The starting design was an antibody Fv set against a largely helical face of a DUF2019 domain-containing protein from Bacteroides.

Target sequence: METLEKIKVDFEKFAIEQSCAFAEGEGKKTNRFHKKIQLLHKQAKELDCINVFESFLDNKNENVMLWASIFCLEISPKLAWKNLVNLSHSSEPIISLSAKATLDSLRKGR

Starting design: VH: EVQLQQSGPELVKPGASVKISCKTSGYTPIGVFMYWVKQSLGKSLEWIGGNDSLNDETTYKQFFKGKATLTVDKSSSTAYMELRSLTSEDSAVYYCARIDYEPGLYGHFWGQGTSVTVSS VL: DIVMTQSQKFMSTSVGDRVSVTCKSSQNIDNDLAWYQQKPGQSPKALIYSASLRYSGVPDHFTGSGSGTDFTLTISNVQSADLAEYFCQQDDDDLYTFGGGTKLEIK

Co-folded model of the target and the binder:
């Protein structure tokens, strides 16, 4: 309960902070938040609660939505894929290129 | 698939310089960190320095400042390391490596290594 | 500078065994620790980042654990393909420091 809520709060916070770091050209900080987000995913997987990320599939922040869509590809594949397609057209190059590259990887059987 | 292809072996005389290339193929994200590592025979790995693609900043380990110069040519997807004033202590295998840190694309890739032998 | 120490230079084991490679840092580095495998004649291959996260394609019989100053790479059900040298690395500083390596021999 409290652990699941902390995962959700930290996930949204870290994804937002990562997008800010990326926009400011802070590559080391961007990578640090990437690692922190991945640790939350591992924790959620160990608790069998990947579904906590589903509530972010319609988040207003494109980087939060991007991460949530990646994490939810197995449990909400249609919505996650639709999000990735939409994000591939984002006016933010880091979002659009990351979404496009993710889609290309999935098409190749990643 | 991401691949890092390094230039071939170098046999050089003391005092000379050498420039090693590392060409990447496959997908190249916006957020990458390219770096170089030295491995002397029978020894551990030594981090030389690296370049962050987001701000084009290059960082060197203090020991390698003045010995190594790292550059990146983004148009050809090629990183370079120049080693100058070579001595026998510079004989080693040199690796390039790349960390991709964009969402959904996290990866860590190594080149095949470039042997540098400094002999008199 | 942070010093990464792998106290065992060599370890010998048998196929099917469980082996643990240890690494100590000279100061607290939280979970900022990576593990690499280098097979004879090959370049290093990244196995673990953030102390416990496997890179894509890394078999799940490699498990990273620990935090702070004491870290362990556990190889369960060792296979002949695991013959390699294993390096730890502090990976959250501008000066990325490697351990001295542990060579795993398989009898």
């Amino acid at each position: 309960m409290e652990t699941l809520e902390k995962i959700k709060v930290d996930f949204e916070k870290f994804a937002i902070e990562q997008s800010c770091a990326f926009a400011e050209g802070e590559g080391k900080k961007t990578n640090r938040f990437h690692k922190k987000i991945q640790l939350l995913h591992k924790q959620a997987k160990e608790l069998d609660c990947i579904n906590v990320f589903e509530s972010f599939l319609d988040n207003k922040n494109e980087n939060v939505m991007l991460w949530a869509s990646i994490f939810c590809l197995e449990i909400s594949p249609k919505l996650a894929w639709k999000n990735l397609v939409n994000l591939s057209h984002s006016s933010e190059p880091i979002i659009s290129l990351s979404a496009k590259a993710t889609l290309d990887s999935l098409r190749k059987g990643r | 698939e991401v691949q890092l292809q390094q230039s071939g072996p170098e046999l050089v005389k003391p005092g000379a310089s050498v420039k090693i290339s590392c060409k990447t193929s496959g997908y190249t994200p916006i957020g990458v960190f390219m770096y170089w590592v030295k491995q002397s025979l029978g020894k551990s790995l030594e981090w030389i320095g690296g370049n962050d693609s987001l701000n084009d900043e290059t960082t060197y380990k203090q020991f390698f400042k003045g010995k190594a110069t790292l550059t990146v040519d983004k148009s050809s997807s090629t990183a370079y390391m120049e080693l100058r004033s070579l001595t026998s202590e510079d004989s080693a295998v040199y690796y390039c490596a790349r960390i991709d840190y964009e969402p959904g694309l996290y990866g860590h890739f190594w080149g095949q290594g470039t042997s540098v032998t400094v002999s008199s | 500078d942070i010093v990464m120490t792998q106290s065992q230079k060599f370890m010998s084991t048998s196929v099917g065994d469980r082996v643990s490679v240890t690494c100590k840092s000279s100061q607290n580095i939280d979970n900022d620790l990576a593990w690499y495998q280098q097979k004879p004649g090959q370049s290093p291959k990244a196995l673990i980042y953030s102390a416990s996260l496997r890179y894509s394609g890394v078999p799940d019989h490699f498990t990273g654990s620990g935090s702070g100053t004491d870290f362990t790479l556990t190889i369960s059900n060792v296979q002949s393909a695991d013959l390699a040298e294993y390096f730890c690395q502090q990976d959250d500083d501008d000066l990325y420091t490697f351990g001295g390596g542990t060579k795993l021999e398989i009898k």

None of these binders was made or assayed; all structures and binding effects are predictions. Numbering runs sequentially along each chain. Binder residues are labelled heavy or light, and all others belong to the target.

In CDR-H3, heavy Y101 and heavy Y106 lay near target N31 and H34, heavy E102 hydrogen-bonded to S98, and heavy P103 rested against L66 and W67. CDR-H1 reached P93, L97 and A101, while CDR-H2 met the turn around G25. Light L53 lay across Q38, L39 and K42, and light D91, D92 and D94 formed salt bridges with target K35, R32 and K28, respectively.

## Round 1

With D to R at light position 32 and D to V at light position 91, the predicted grip on the target was far looser than before. Light D91 had held K35 by a salt bridge and a backbone hydrogen bond, while light D32 had no stable contact. The variant could not be placed reliably, but removing acids and adding arginine beside a basic patch plausibly spoiled the charge match.

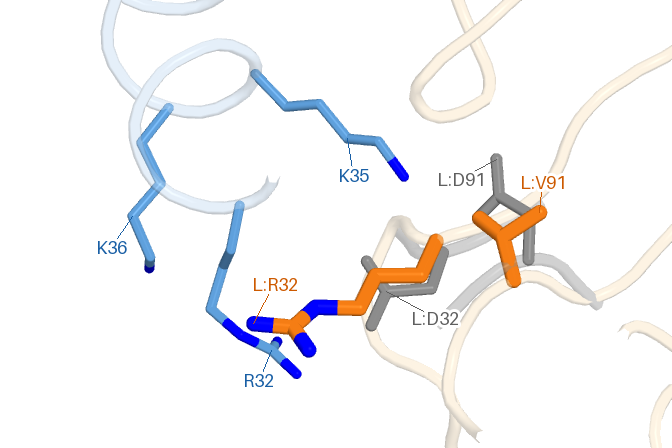
Light D32 to R and light D91 to V, overlaid on the earlier pose near R32, K35 and K36, with old side chains gray, new ones orange and target residues blue. Each close-up shows one of several predicted models, with close polar atoms joined by dashes; only those that persist from model to model count as bonds in the text.

## Round 2

Substituting Y to T at heavy position 106 and L to E at light position 53 seemed to hurt predicted binding badly. The tyrosine had hydrogen-bonded to N31 and leaned on H34, and the leucine had covered Q38, L39 and K42. No dependable pose emerged, so lost packing is only a possible cause.

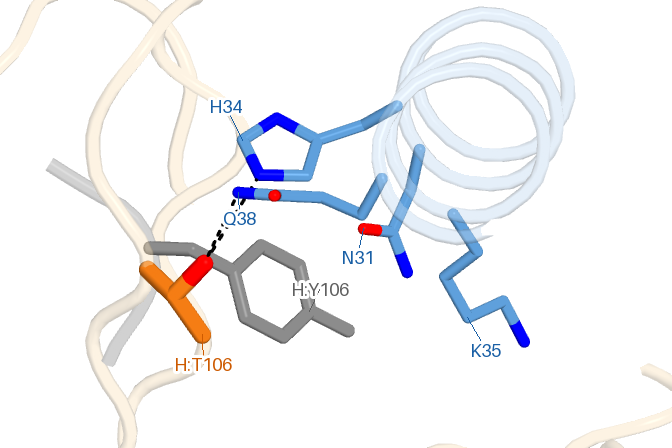
Heavy Y106 to T, with target N31, H34, K35 and Q38.

## Round 3

Computed binding strength with Y to E at heavy position 27 and Y to L at heavy position 106 seemed far lower than for the best design so far. Heavy E27 gave up contact with A101 and the L97 backbone and sat near D104, where like charges probably repelled. Heavy L106 still touched H34 but could not hydrogen-bond to N31. Light D94 also lost its bridge to K28.

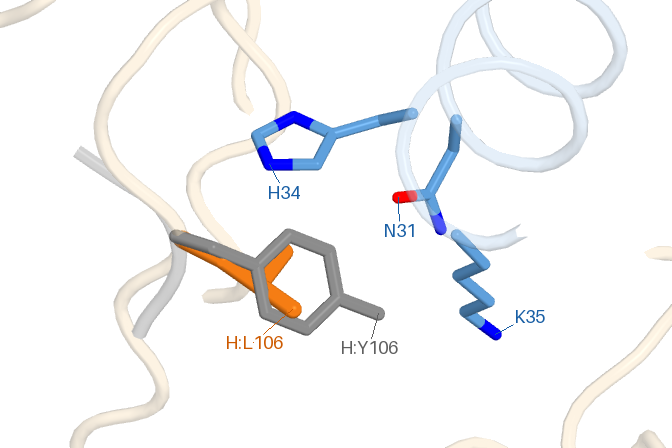
Heavy Y106 to L, with target N31, H34 and K35.

## Round 4

After D to V at light position 32 and L to V at light position 53, the binder was predicted to bind more loosely. Light position 32 remained without a stable partner. The shorter light V53 kept L39 and K42 but no longer reached Q38, and light S50 lost L39. Although light Y49 picked up Q38, thinner packing may explain the decline.

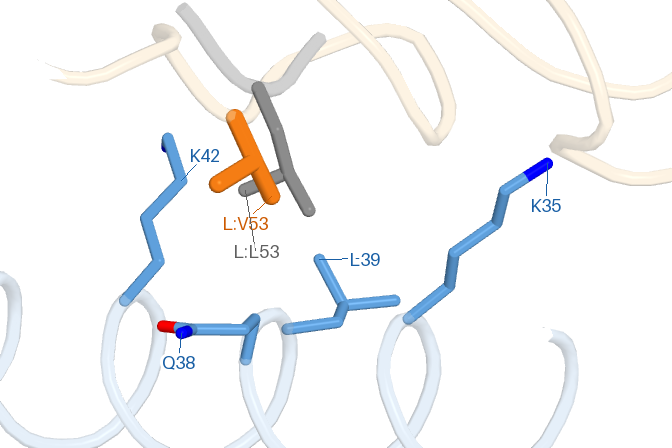
Light L53 to V, with target Q38, L39 and K42.

## Round 5

After P to N at heavy position 103 and S to Y at light position 50, the modelled affinity was much lower. The proline had sat against L66 and W67, and the serine against L39. The new pose was uncertain; lost nonpolar contact or crowding by the large tyrosine could have contributed.

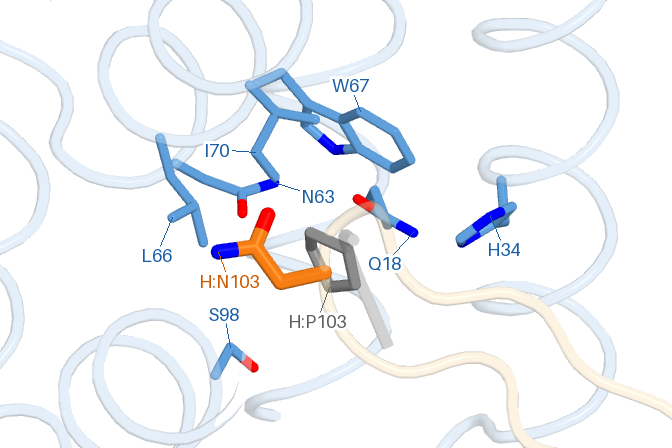
Heavy P103 to N, overlaid on the earlier pose near target L66 and W67.

## Round 6

The variant with L to F at heavy position 54 and D to W at light position 92 had a far looser predicted grip. Heavy F54 kept F22 and G25 but lost G27, and target F22 exchanged heavy I30 for heavy P103. Light W92 gave up the R32 salt bridge without finding another partner. Neither aromatic ring appeared to replace what was lost.

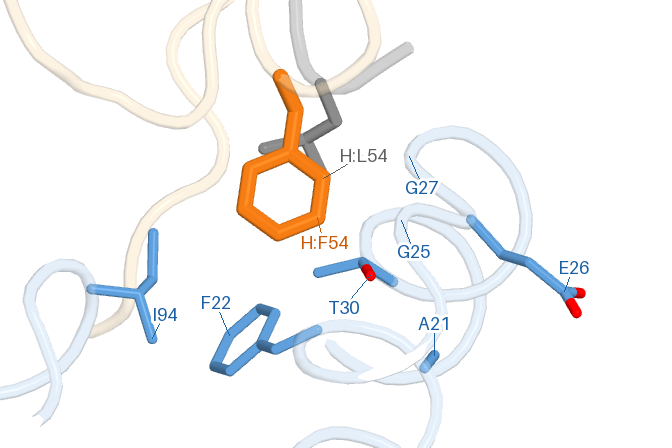
Heavy L54 to F, with target F22, G25 and G27.

## Round 7

Changing Y to E at heavy position 27 and N to R at heavy position 55 seemed to hurt modelled binding greatly. The original residues had hydrogen-bonded to the target backbone at L97 and G25, respectively. No reliable pose was found, though the glutamate may again have been repelled by D104.

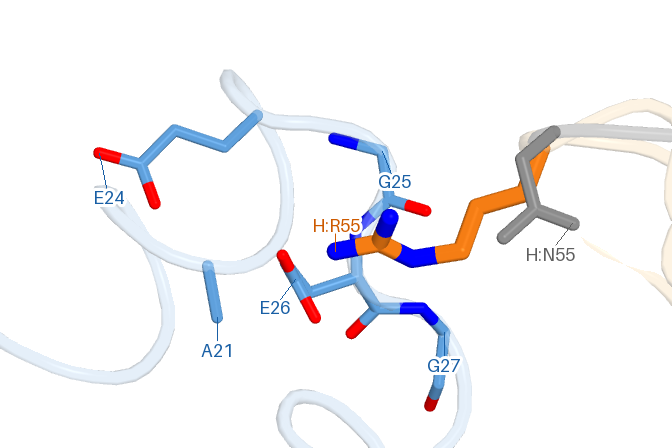
Heavy N55 to R, overlaid on the earlier pose near target E24, G25 and E26.

## Round 8

With G to D at heavy position 31 and D to I at light position 94, predicted binding strength fell far below that of the best design so far, still the starting one. The glycine had no lasting contact, whereas the aspartate had paired with K28. Without a trustworthy pose, losing that pair could not be distinguished from disturbing CDR-H1.

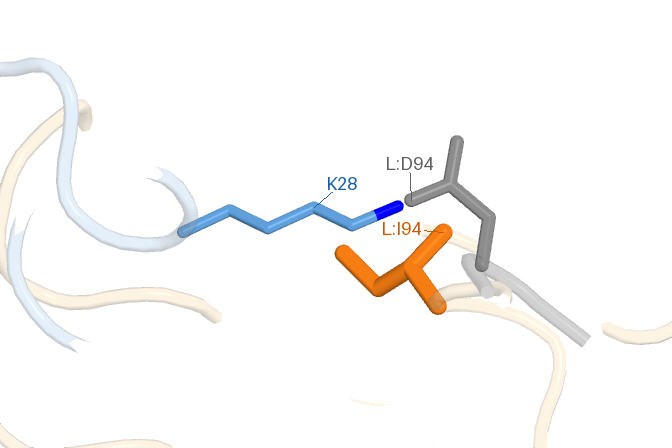
Light D94 to I, overlaid on the earlier pose near target K28.

## Round 9

After I to L at heavy position 99 and E to F at heavy position 102, the binder was expected to bind more tightly. Heavy L99 grazed N31, where isoleucine had made no stable contact. Heavy F102 kept I94 and added F22, giving up hydrogen bonds to H34 and S98. Heavy Y27, D52 and Y101 also lost contacts. Removing a charge from fairly nonpolar surroundings may have outweighed these losses, though neither substitution was tried alone. Both were carried forward.

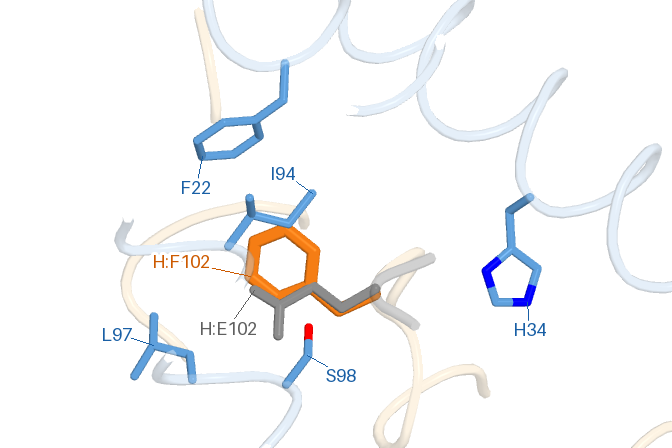
Heavy E102 to F, with target F22, H34, I94 and S98.

## Round 10

After Y to P at light position 49 and D to W at light position 94, the computed affinity was about the same as for the round 9 design. Light P49, in the framework, lost contact with K35. Light W94 traded the K28 salt bridge for packing against G27, K28 and N31, which may have offset the losses. Neither substitution was kept.

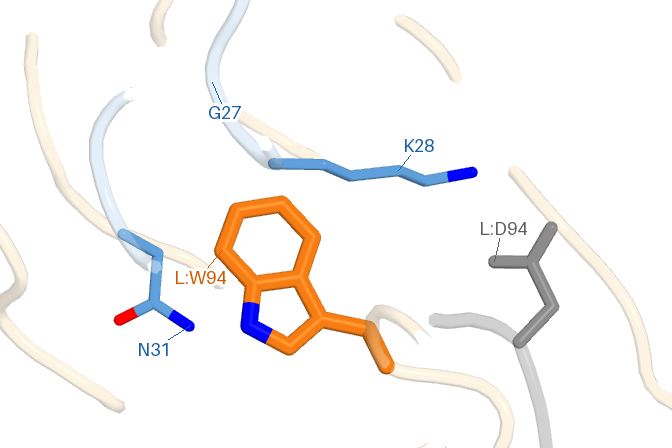
Light D94 to W near target G27, K28 and N31, with the old binder overlaid on the new pose.

## Round 11

With L to V at heavy position 54 and G to I at heavy position 104, the modelled grip was much looser. Heavy V54 retained G25 but lost F22. Heavy I104 pressed against L66, W67 and I70, where glycine had only skimmed the surface. Its bulk appeared to rearrange CDR-H3: heavy P103 left W67 for other partners, heavy Y101 lost T30, and heavy Y106 lost its bond to N31.

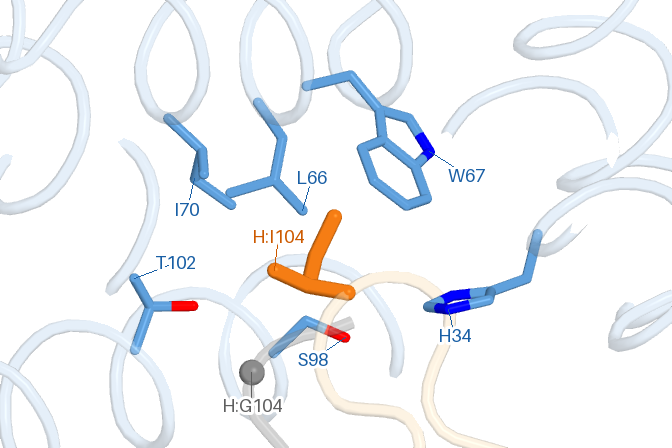
Heavy G104 to I near target L66, W67 and I70, with the old binder overlaid on the new pose.

## Round 12

Substituting Y to L at heavy position 101 and Y to Q at light position 49 seemed to hurt predicted binding severely. Heavy L101 held G27 and N31 but not T30, and light Q49 only brushed K35, which the tyrosine had rested against. Since round 10 had tolerated losing light Y49, the heavy-chain ring was the likelier cause, though this was not isolated.

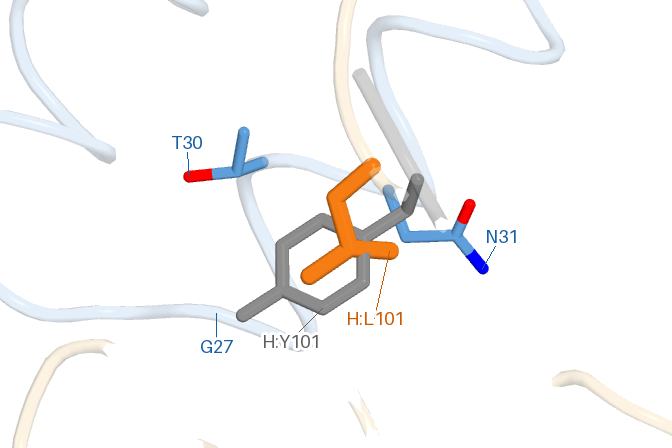
Heavy Y101 to L, with target G27, T30 and N31.

## Round 13

Computed binding strength with E to K at heavy position 57 and Y to L at light position 96 seemed level with the best design so far. Heavy position 57 had no stable target contact with either charge, and light L96 lost only a glancing touch on K28. Both sites appeared peripheral, and the substitutions were dropped.

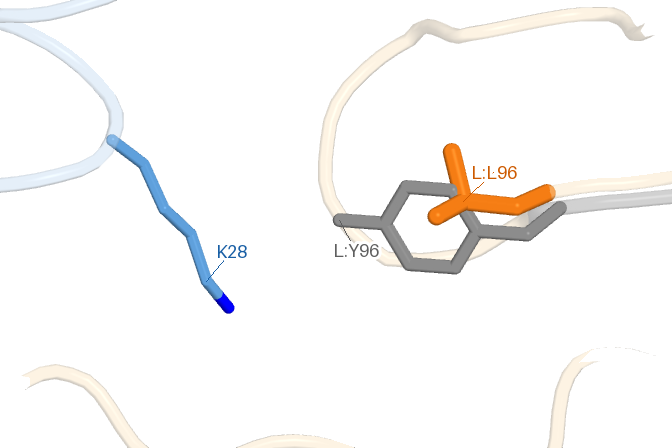
Light Y96 to L, with target K28.

## Round 14

After P to Q at heavy position 103 and D to E at light position 92, the binder was predicted to bind much as before. Heavy Q103 preserved the proline's contacts with L66, W67 and S98 and added hydrogen bonds to Q18 and N63. However, target R32 lost its salt bridges to light positions 92 and 93. These effects may have cancelled, and the round 9 design stayed.

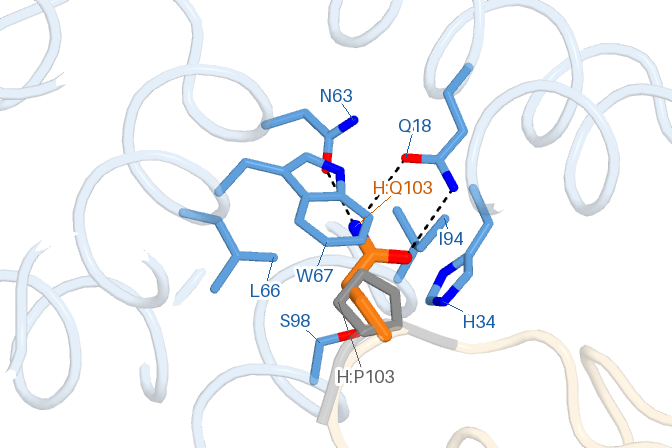
Heavy P103 to Q, with target Q18, N63, L66 and W67.

## Round 15

After V to N at heavy position 32 and F to N at heavy position 102, the expected affinity was essentially unchanged. Heavy position 32 still had no lasting contact, and heavy N102 kept I94 but lost F22. Heavy D52 regained a hydrogen bond to the G27 backbone, while light D93 lost R32. The variant was not kept, but it suggested that the phenyl ring was dispensable.

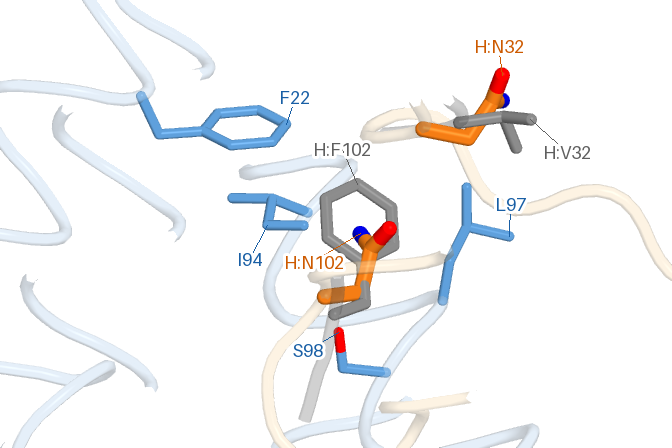
Heavy F102 to N and heavy V32 to N, with target F22, I94, L97 and S98.

## Round 16

With P to F at heavy position 29 and L to P at heavy position 105, the predicted grip was tighter than before. Heavy position 29 had no stable contact either way, and heavy P105 merely grazed T102, whereas leucine had rested on A101. Heavy Y27 gained packing against L97 and A101, heavy L54 regained G27, and heavy I30 lost F22 and L97. The new side chains' contacts did not explain the gain; altered loop shapes might. Both substitutions were carried forward.

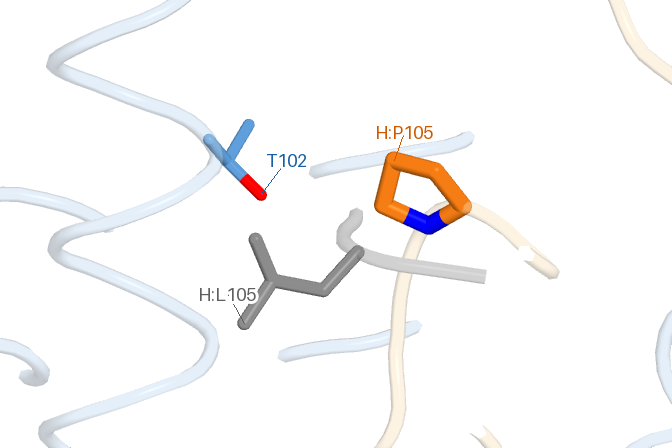
Heavy L105 to P near target T102, with the old binder overlaid on the new pose.

## Round 17

Changing T to I at heavy position 28 and F to N at heavy position 102 seemed to do little to predicted binding relative to the round 16 design. Heavy I28 brushed L97 just as threonine had. Heavy N102 kept I94 and a backbone hydrogen bond to H34 but shed L97, S98 and A101. Again the ring appeared optional, and neither substitution was retained.

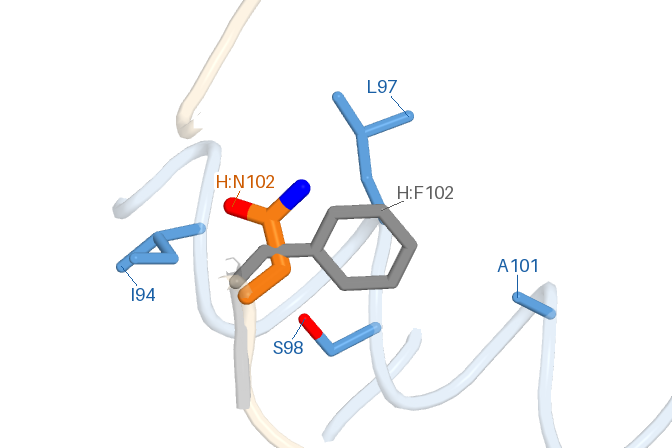
Heavy F102 to N, with target I94, L97, S98 and A101.

## Round 18

With Y to G at heavy position 106 and S to G at light position 52, modelled binding strength seemed level with the best design so far. Heavy G106 lost the N31 hydrogen bond and the packing against H34 and K35, while light position 52 remained marginal. Heavy F33 gained contact with N31, perhaps compensating, but the contacts did not fully explain this tolerance. The variant was set aside.

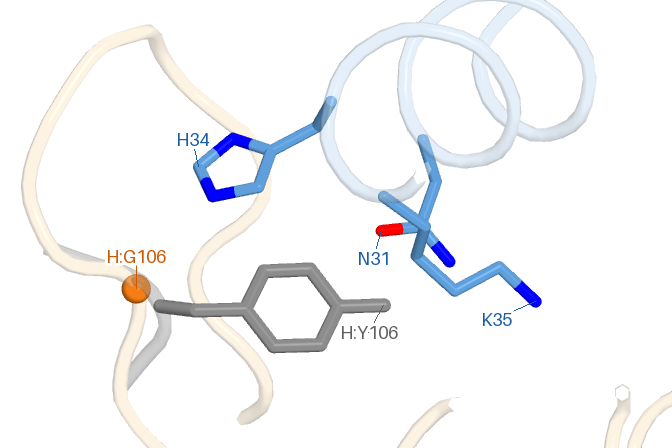
Heavy Y106 to G, with target N31, H34 and K35.

## What the predictions favor

The best design overall came from round 16 and was predicted to bind far better than the start, with a confidently modelled interface. It carried P to F at position 29, I to L at 99, E to F at 102 and L to P at 105, all in the heavy chain.

Final design: VH: EVQLQQSGPELVKPGASVKISCKTSGYTFIGVFMYWVKQSLGKSLEWIGGNDSLNDETTYKQFFKGKATLTVDKSSSTAYMELRSLTSEDSAVYYCARLDYFPGPYGHFWGQGTSVTVSS VL: DIVMTQSQKFMSTSVGDRVSVTCKSSQNIDNDLAWYQQKPGQSPKALIYSASLRYSGVPDHFTGSGSGTDFTLTISNVQSADLAEYFCQQDDDDLYTFGGGTKLEIK

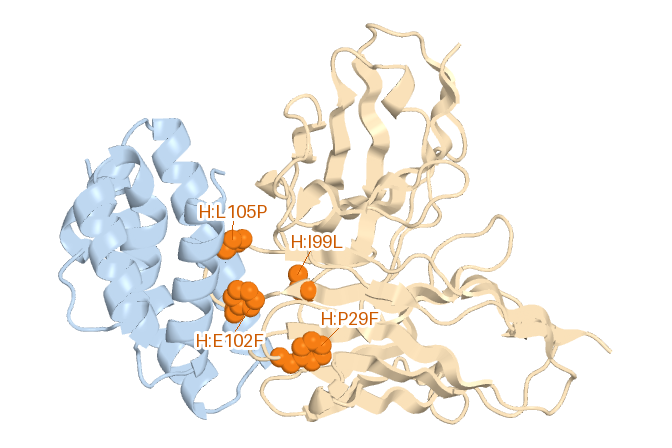
The whole final complex, with the target pale blue, the binder pale orange and side chains that differ from the start as orange spheres.

The predictions favor an interface centred on CDR-H3: tyrosine at heavy 101 against G27, T30 and N31, an uncharged residue such as F or N at heavy 102 beside I94, and proline, or possibly glutamine, at heavy 103 against L66 and W67. They favor glycine at heavy 104, whose backbone bonded to H34 and Q38, and heavy P105 together with heavy F29. Around this core, they favor heavy Y27 near L97, leucines at heavy 54 and light 53, and acids at light 32, 91 and 93 facing target K35 and R32.

They argue against an acid at heavy 27 near target D104, bulk at heavy 104, shortening either leucine, and positive charge facing K35. Replacing heavy Y106 or light D94 was tolerated in a later design but not in earlier pairings. Because every round combined substitutions, these preferences at single positions remain inferences.